A nanobody against a Geomicrobium acylphosphatase

The starting design was a 115-residue nanobody (VHH) that the calculation could not place with confidence on its target, an acylphosphatase from an unclassified Geomicrobium. All structures and binding effects described here were computed, and none was measured.

Target sequence (possibly one domain of the protein): MIIKKQMVASGRVQGVGFRQFVYEEAKKHHLYGSVRNRNDGAVDIEVEGTNEKVTEWVTRIKQGNGFSEIRELTSQETDEINHNKTFSIRYD

Starting nanobody: EVQLVESGGGLVQAGESLRLSCAASGSITSDDELGWYRQPPGKQREGVAAIFPGGIIRYAESVKGRFAISKANAKNTVYLQMNSLRPEDTAVYYCKVGRDRDTYWGQGTQVTVSS

Backbone model:
Amino acid sequence: MIIKKQMVASGRVQGVGFRQFVYEEAKKHHLYGSVRNRNDGAVDIEVEGTNEKVTEWVTRIKQGNGFSEIRELTSQETDEINHNKTFSIRYD
Amino acid sequence: EVQLVESGGGLVQAGESLRLSCAASGSITSDDELGWYRQPPGKQREGVAAIFPGGIIRYAESVKGRFAISKANAKNTVYLQMNSLRPEDTAVYYCKVGRDRDTYWGQGTQVTVSS
Repeated sequence: MIIKKQMVASGRVQGVGFRQFVYEEAKKHHLYGSVRNRNDGAVDIEVEGTNEKVTEWVTRIKQGNGFSEIRELTSQETDEINHNKTFSIRYD
Repeated sequence: EVQLVESGGGLVQAGESLRLSCAASGSITSDDELGWYRQPPGKQREGVAAIFPGGIIRYAESVKGRFAISKANAKNTVYLQMNSLRPEDTAVYYCKVGRDRDTYWGQGTQVTVSS
């Protein structure tokens, strides 16, 4: 079953390679969506995929890349994610 | 395209030092993320040391004070000096270059630290 989520990660998540880490893991789990830095220091994440793969992926990104530390990860279901069948790093 | 070749791995005794080198096929710029990652046996790849854009250097907590990352821009080479090695430092060590939206990895070099 395909799920769609919008998440906000806060903590030490900018300037530590976190967006690239999220992107690479998403590709490994065959997920669509995007990741981008917010102006307030948090990271916005949109993800679409099977519940199993999204759950595995969330567990992985919470473990971190060795430099990042998620203090809080909020998540909510969403109706629409504009991903064009890929996962991308956004810089806007 | 950036090709990365790691060298300097090997078998050492606990307490000894190794210096890893990573030669890049193209020019390294200040906008590149340069890093060393490792994959211990049976575990996920983890960050060890990195130089982020703006010259910000970060280390994993487990290696602070023992490892030092550096670069030689004229040689397009990134180094990892590993001192006071421990058996838990045993892993395949990978060099990473992050450029724009792309990430490049080397093939890895094995470091084994015997007790």

Residues are numbered sequentially along each chain, not by an antibody scheme. Each step mutated the nanobody and was compared with the baseline, the best design up to then.

Step 1 combined Y59K in CDR2 with D102T in CDR3. Without a reliable pose, neither original residue had known contacts. Predicted affinity was essentially unchanged. The variant could not be placed either, and the baseline stayed.

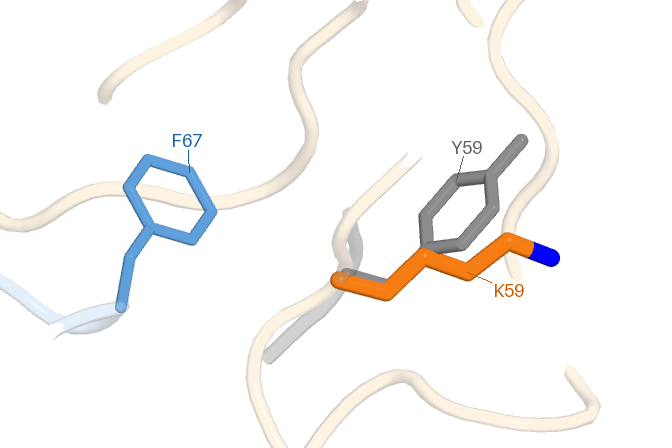
Y59K near target F67, with the old side chain gray, the new one orange and target residues blue, as in all close-ups. The close-ups each come from a single predicted structure, whose polar contacts are dashed; the discussion ignores those that don't recur across predictions.

Step 2 made F52L in CDR2, where the phenylalanine likewise had no assignable partners. The calculation disfavored it, and it was dropped. The smaller, nonaromatic leucine left the pose uncertain, so no contacts explained the loss.

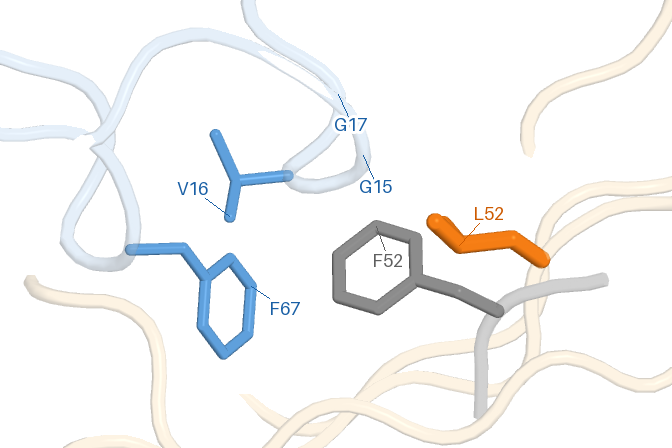
F52L with target G15, V16, G17 and F67.

Step 3 made R101H, replacing a CDR3 arginine whose contacts were also unknown. Predicted affinity rose, and this became the baseline. The nanobody now had a credible pose, with H101 lying against target Y23 and I89 and hydrogen bonding to the backbone of I89, a strand residue. A compact ring with polar nitrogens probably suited this partly hydrophobic spot better than a long, charged chain.

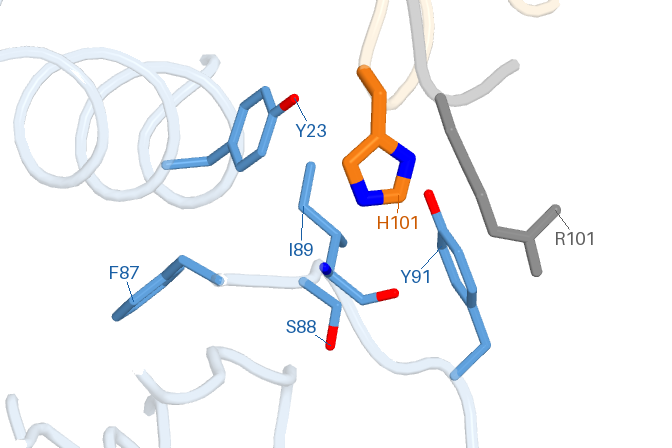
R101H with target Y23, F87, S88, I89 and Y91.

Step 4 made T103F in CDR3, where the threonine had hydrogen bonded to Q20 and E24 on a target helix. The mutation was favored by the calculation and carried forward. F103 rested across Q20, Y23 and E24, and the nanobody's framework W105 gained packing and a hydrogen bond with E24. Elsewhere, nanobody R58 lost contact with target F67, and the backbone of nanobody D102 lost a hydrogen bond to Q20. Covering the helix with a broad ring apparently outweighed these losses, since even polar side chains offer carbon stems to pack against.

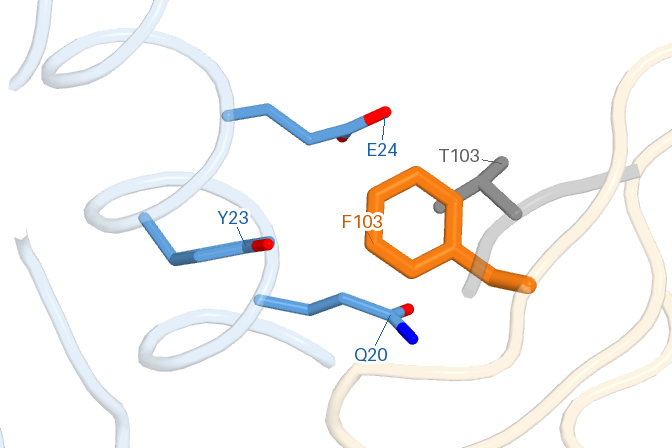
T103F with target Q20, Y23 and E24.

Step 5 paired Y59L with F103Q. Y59 had only grazed target F67, while F103 had covered Q20, Y23 and E24. Predicted affinity fell sharply, and the pair was discarded. The variant had no dependable pose. Losing the ring on the helix was a plausible cause, though the effect of Y59L could not be separated.

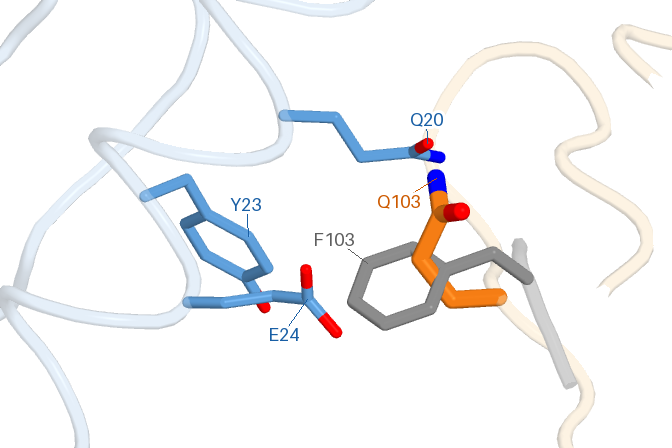
F103Q, laid onto the earlier design's pose, with target Q20, Y23 and E24.

Step 6 made D100Y and F103V, both in CDR3. D100 had contacted and hydrogen bonded to target Y91, with its own backbone bonded to Q20, and F103 had lain along the helix. The calculation disfavored the pair, leaving the baseline in place. Y100 kept the backbone bond and the packing but lost the hydrogen bond to Y91. V103 reached only E24, and nanobody W105 no longer packed there. Thinner helix coverage, the lost bond or both may have been responsible.

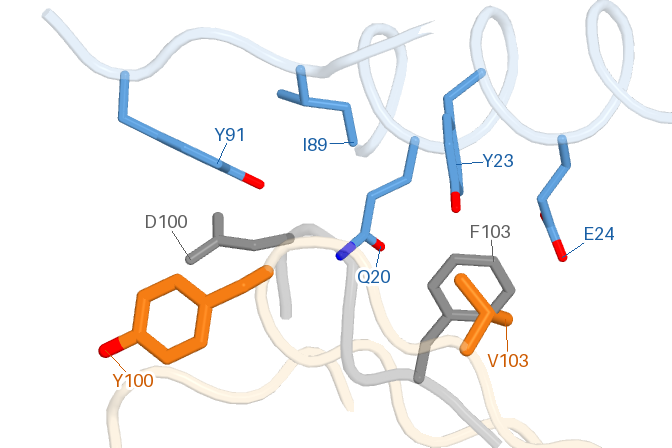
D100Y and F103V with target Q20, Y23, E24, I89 and Y91.

Step 7 tried D100L and F103R, again replacing the aspartate at target Q20 and Y91 and the ring on the helix. Predicted affinity dropped steeply, and neither was kept. No trustworthy pose remained. Leucine cannot form side-chain hydrogen bonds and arginine is flexible and charged, so either could have hurt, despite the acidic target E24 nearby.

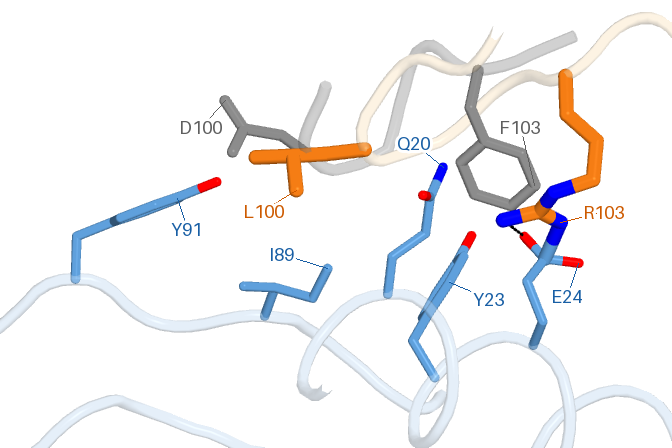
D100L and F103R with target Q20, Y23, E24, I89 and Y91.

Step 8 made F52Q. In this baseline, F52 sat against V16 and F67, hydrophobic residues from two target loops. The mutation was strongly disfavored by the calculation and set aside. The pose became uncertain, probably because a flexible amide was a poor substitute for a nonpolar ring on this patch.

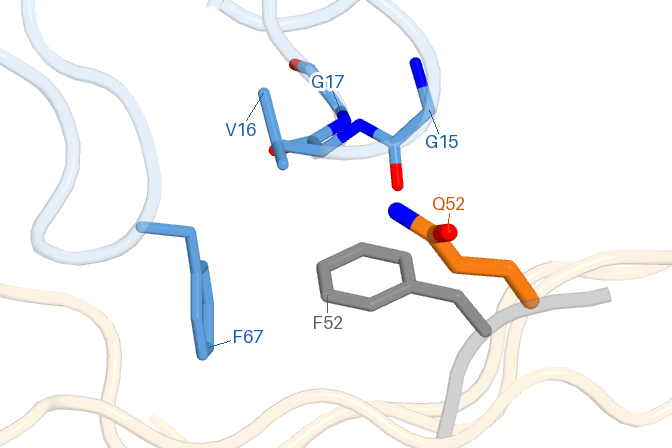
F52Q with target G15, V16, G17 and F67.

Step 9 made K96Y at the base of CDR3, where the lysine had hydrogen bonded to target Q20. A large fall in predicted affinity followed, and the lysine stayed. The variant could not be docked with confidence. A rigid, bulky tyrosine may have been unable to reach Q20 as the slender lysine had.

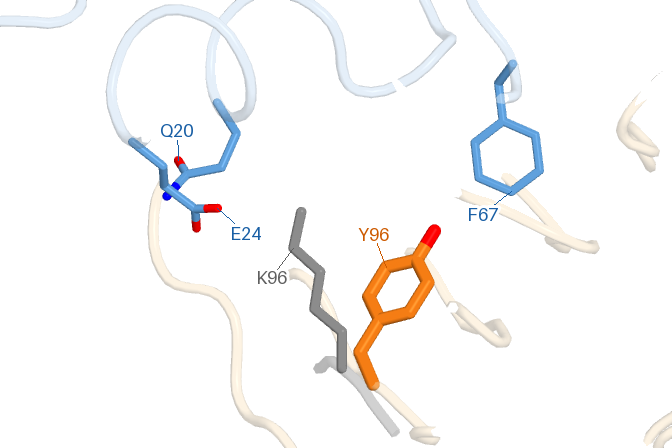
K96Y with target Q20, E24 and F67.

Step 10 combined P53S in CDR2 with R99N in CDR3. P53 had made no lasting target contact, and R99 had only brushed Q20. Predicted affinity rose, making this the new baseline. S53 and N99 touched no more than their predecessors, but other nanobody residues shifted. R58 regained target F67, while D100 met I89 and bonded to Q20 through its side chain instead of its backbone. D100 also lost its hydrogen bond to Y91, and H101 left Y23. The benefit may have come indirectly from resettled loops, and neither mutation could be credited alone.

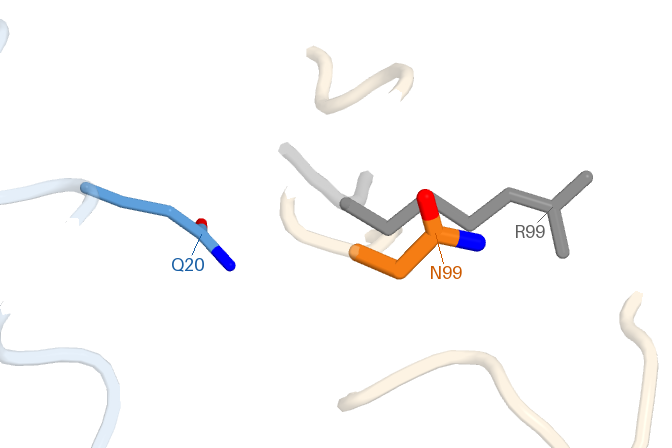
R99N with target Q20.

Step 11 returned to F52L, with F52 now touching target G15 as well as V16 and F67. The calculation disfavored it heavily, and the baseline held. Leucine gave no reliable pose, suggesting that hydrophobicity alone was not enough and that the ring's size and flatness mattered.

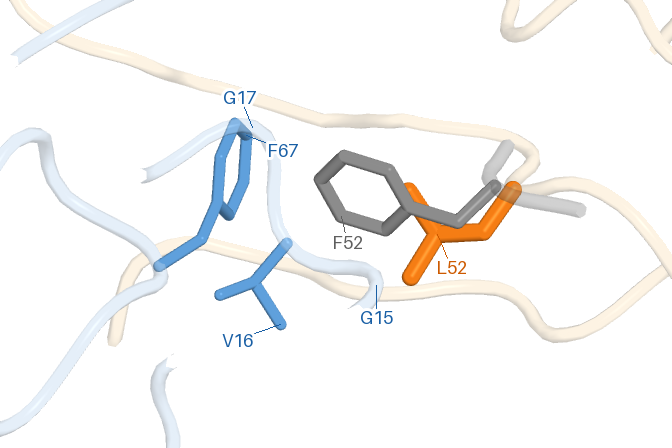
F52L with target G15, V16, G17 and F67.

Step 12 made F52Y, adding a hydroxyl to the ring that lay on target G15, V16 and F67. Predicted affinity fell a long way, and phenylalanine was retained. Y52 kept those contacts and even added a hydrogen bond to the V16 backbone, so the contacts did not explain the result. Burying the hydroxyl may have cost more in lost water or strain than the bond returned.

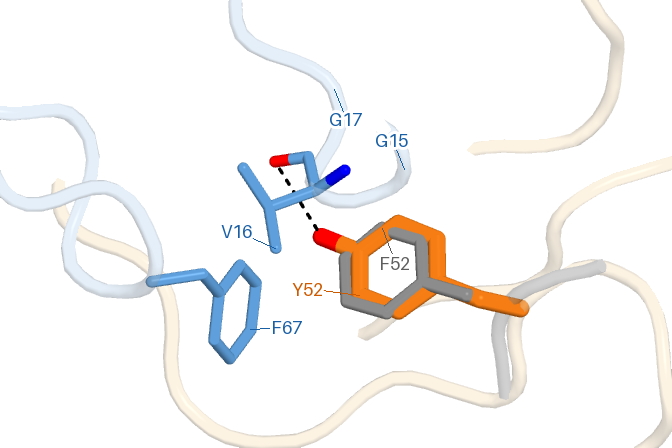
F52Y with target G15, V16, G17 and F67.

Step 13 joined F52L to N99E. F52 had covered the same loop patch, and N99 had skimmed target Q20. This pair was strongly disfavored by the calculation and was not adopted. Its pose was unresolved. F52L alone had done similar damage, so little could be learned about the glutamate.

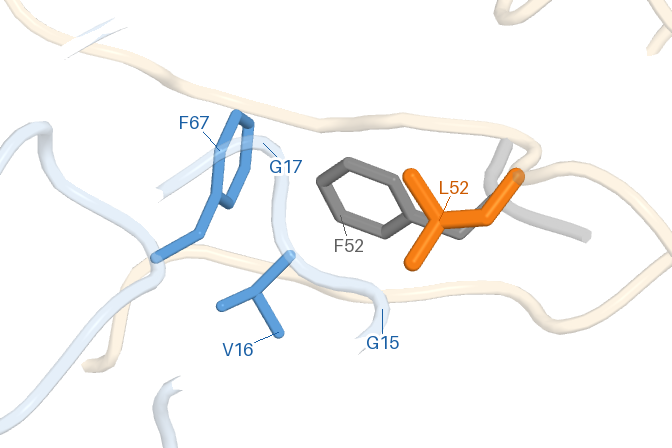
F52L with target G15, V16, G17 and F67.

Step 14 made D100N. In this baseline, the aspartate formed a salt bridge with target R19, hydrogen bonded to Q20 and touched I89. Predicted affinity fell, so D100 remained. N100 lost those contacts, instead leaning on target Y91 and bonding to it through its own backbone. Because asparagine is nearly the same shape but neutral, the negative charge was probably what mattered.

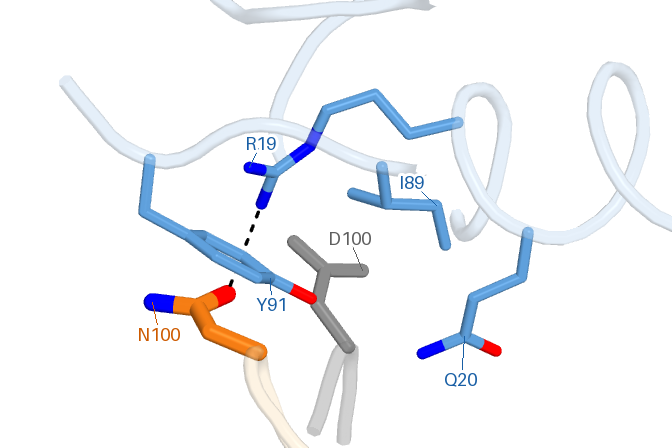
D100N with target R19, Q20, I89 and Y91.

Step 15 made F52S and R58Q in CDR2. F52 had lain on target G15, V16 and F67, and R58 against V16 and F67, close to the like-charged target R12. The calculation disfavored the pair by a wide margin, and the baseline was unchanged. No convincing pose emerged. Any relief of repulsion was presumably swamped by lost packing, although R58Q was never tested alone.

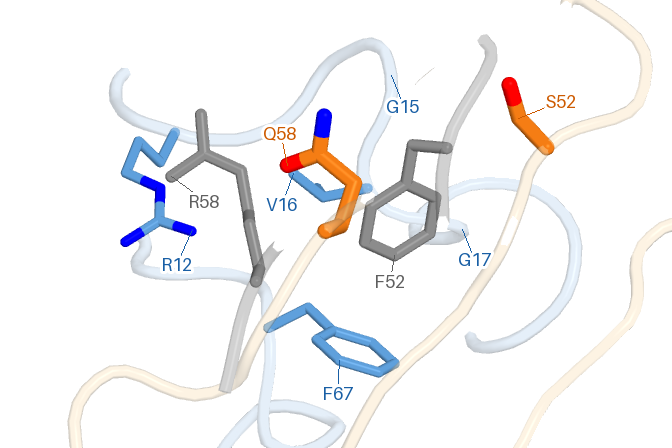
R58Q and F52S with target R12, G15, V16, G17 and F67.

Step 16 made D31A and L34M in CDR1, where neither residue had touched the target consistently. Predicted affinity rose, and both were carried forward. A31 and M34 also made no stable contact, leaving the gain unexplained by the interface. Removing a charge or adjusting the nanobody's internal packing may have helped.

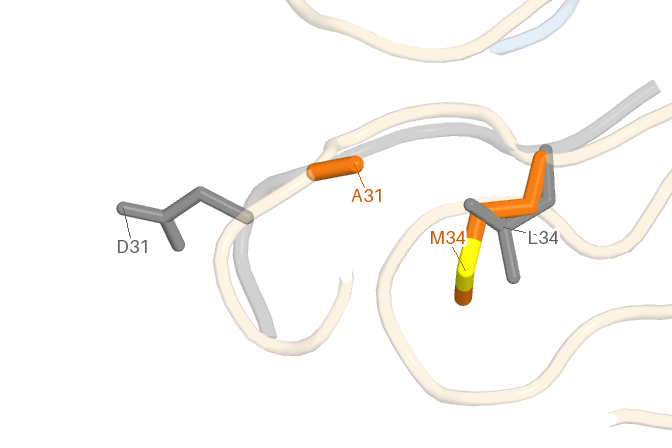
D31A and L34M, with no target residue close enough to be drawn.

That design was the best overall. It carried D31A, L34M, P53S, R99N, R101H and T103F, had a confidently modelled interface and was far ahead of the start in predicted affinity.

Final nanobody: EVQLVESGGGLVQAGESLRLSCAASGSITSADEMGWYRQPPGKQREGVAAIFSGGIIRYAESVKGRFAISKANAKNTVYLQMNSLRPEDTAVYYCKVGNDHDFYWGQGTQVTVSS

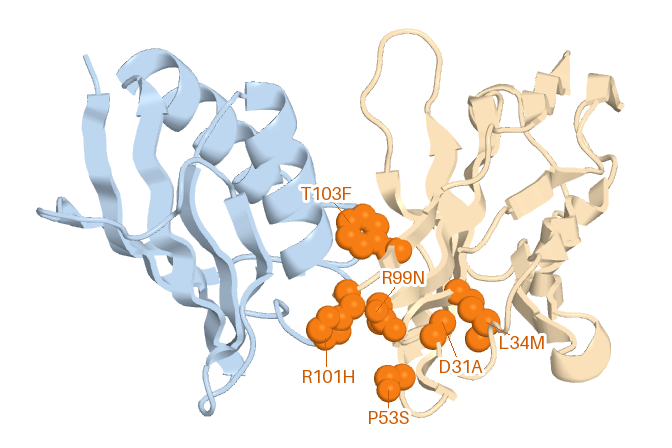
The whole final complex, with the target pale blue, the nanobody pale orange and side chains that differ from the start as orange spheres.

Taken together, the predictions favored a nanobody that covered two areas of the target. On the loop patch of G15, V16 and F67, they favored phenylalanine at nanobody position 52, with Y37, A50 and R58 also meeting F67. Along the helix, they favored an aromatic ring at 103 across target Q20, Y23 and E24, supported by W105 at E24 and a lysine at 96 bonding to Q20. Beside these, they favored a negative charge at 100 facing target R19, and histidine over arginine at 101, which ended up against target Y91. The framework contributed too, with Q44 and R45 at target R60 and G47 bonded backbone to backbone with N65, though these positions were never varied.

The predictions argued against smaller or more polar residues at 52, even tyrosine, against tyrosine at 96 and against neutralizing D100. Every replacement of F103 was also disfavored, though always alongside another mutation. An added hydrogen bond did not guarantee higher predicted affinity, while positions with little or no target contact were worth exploring.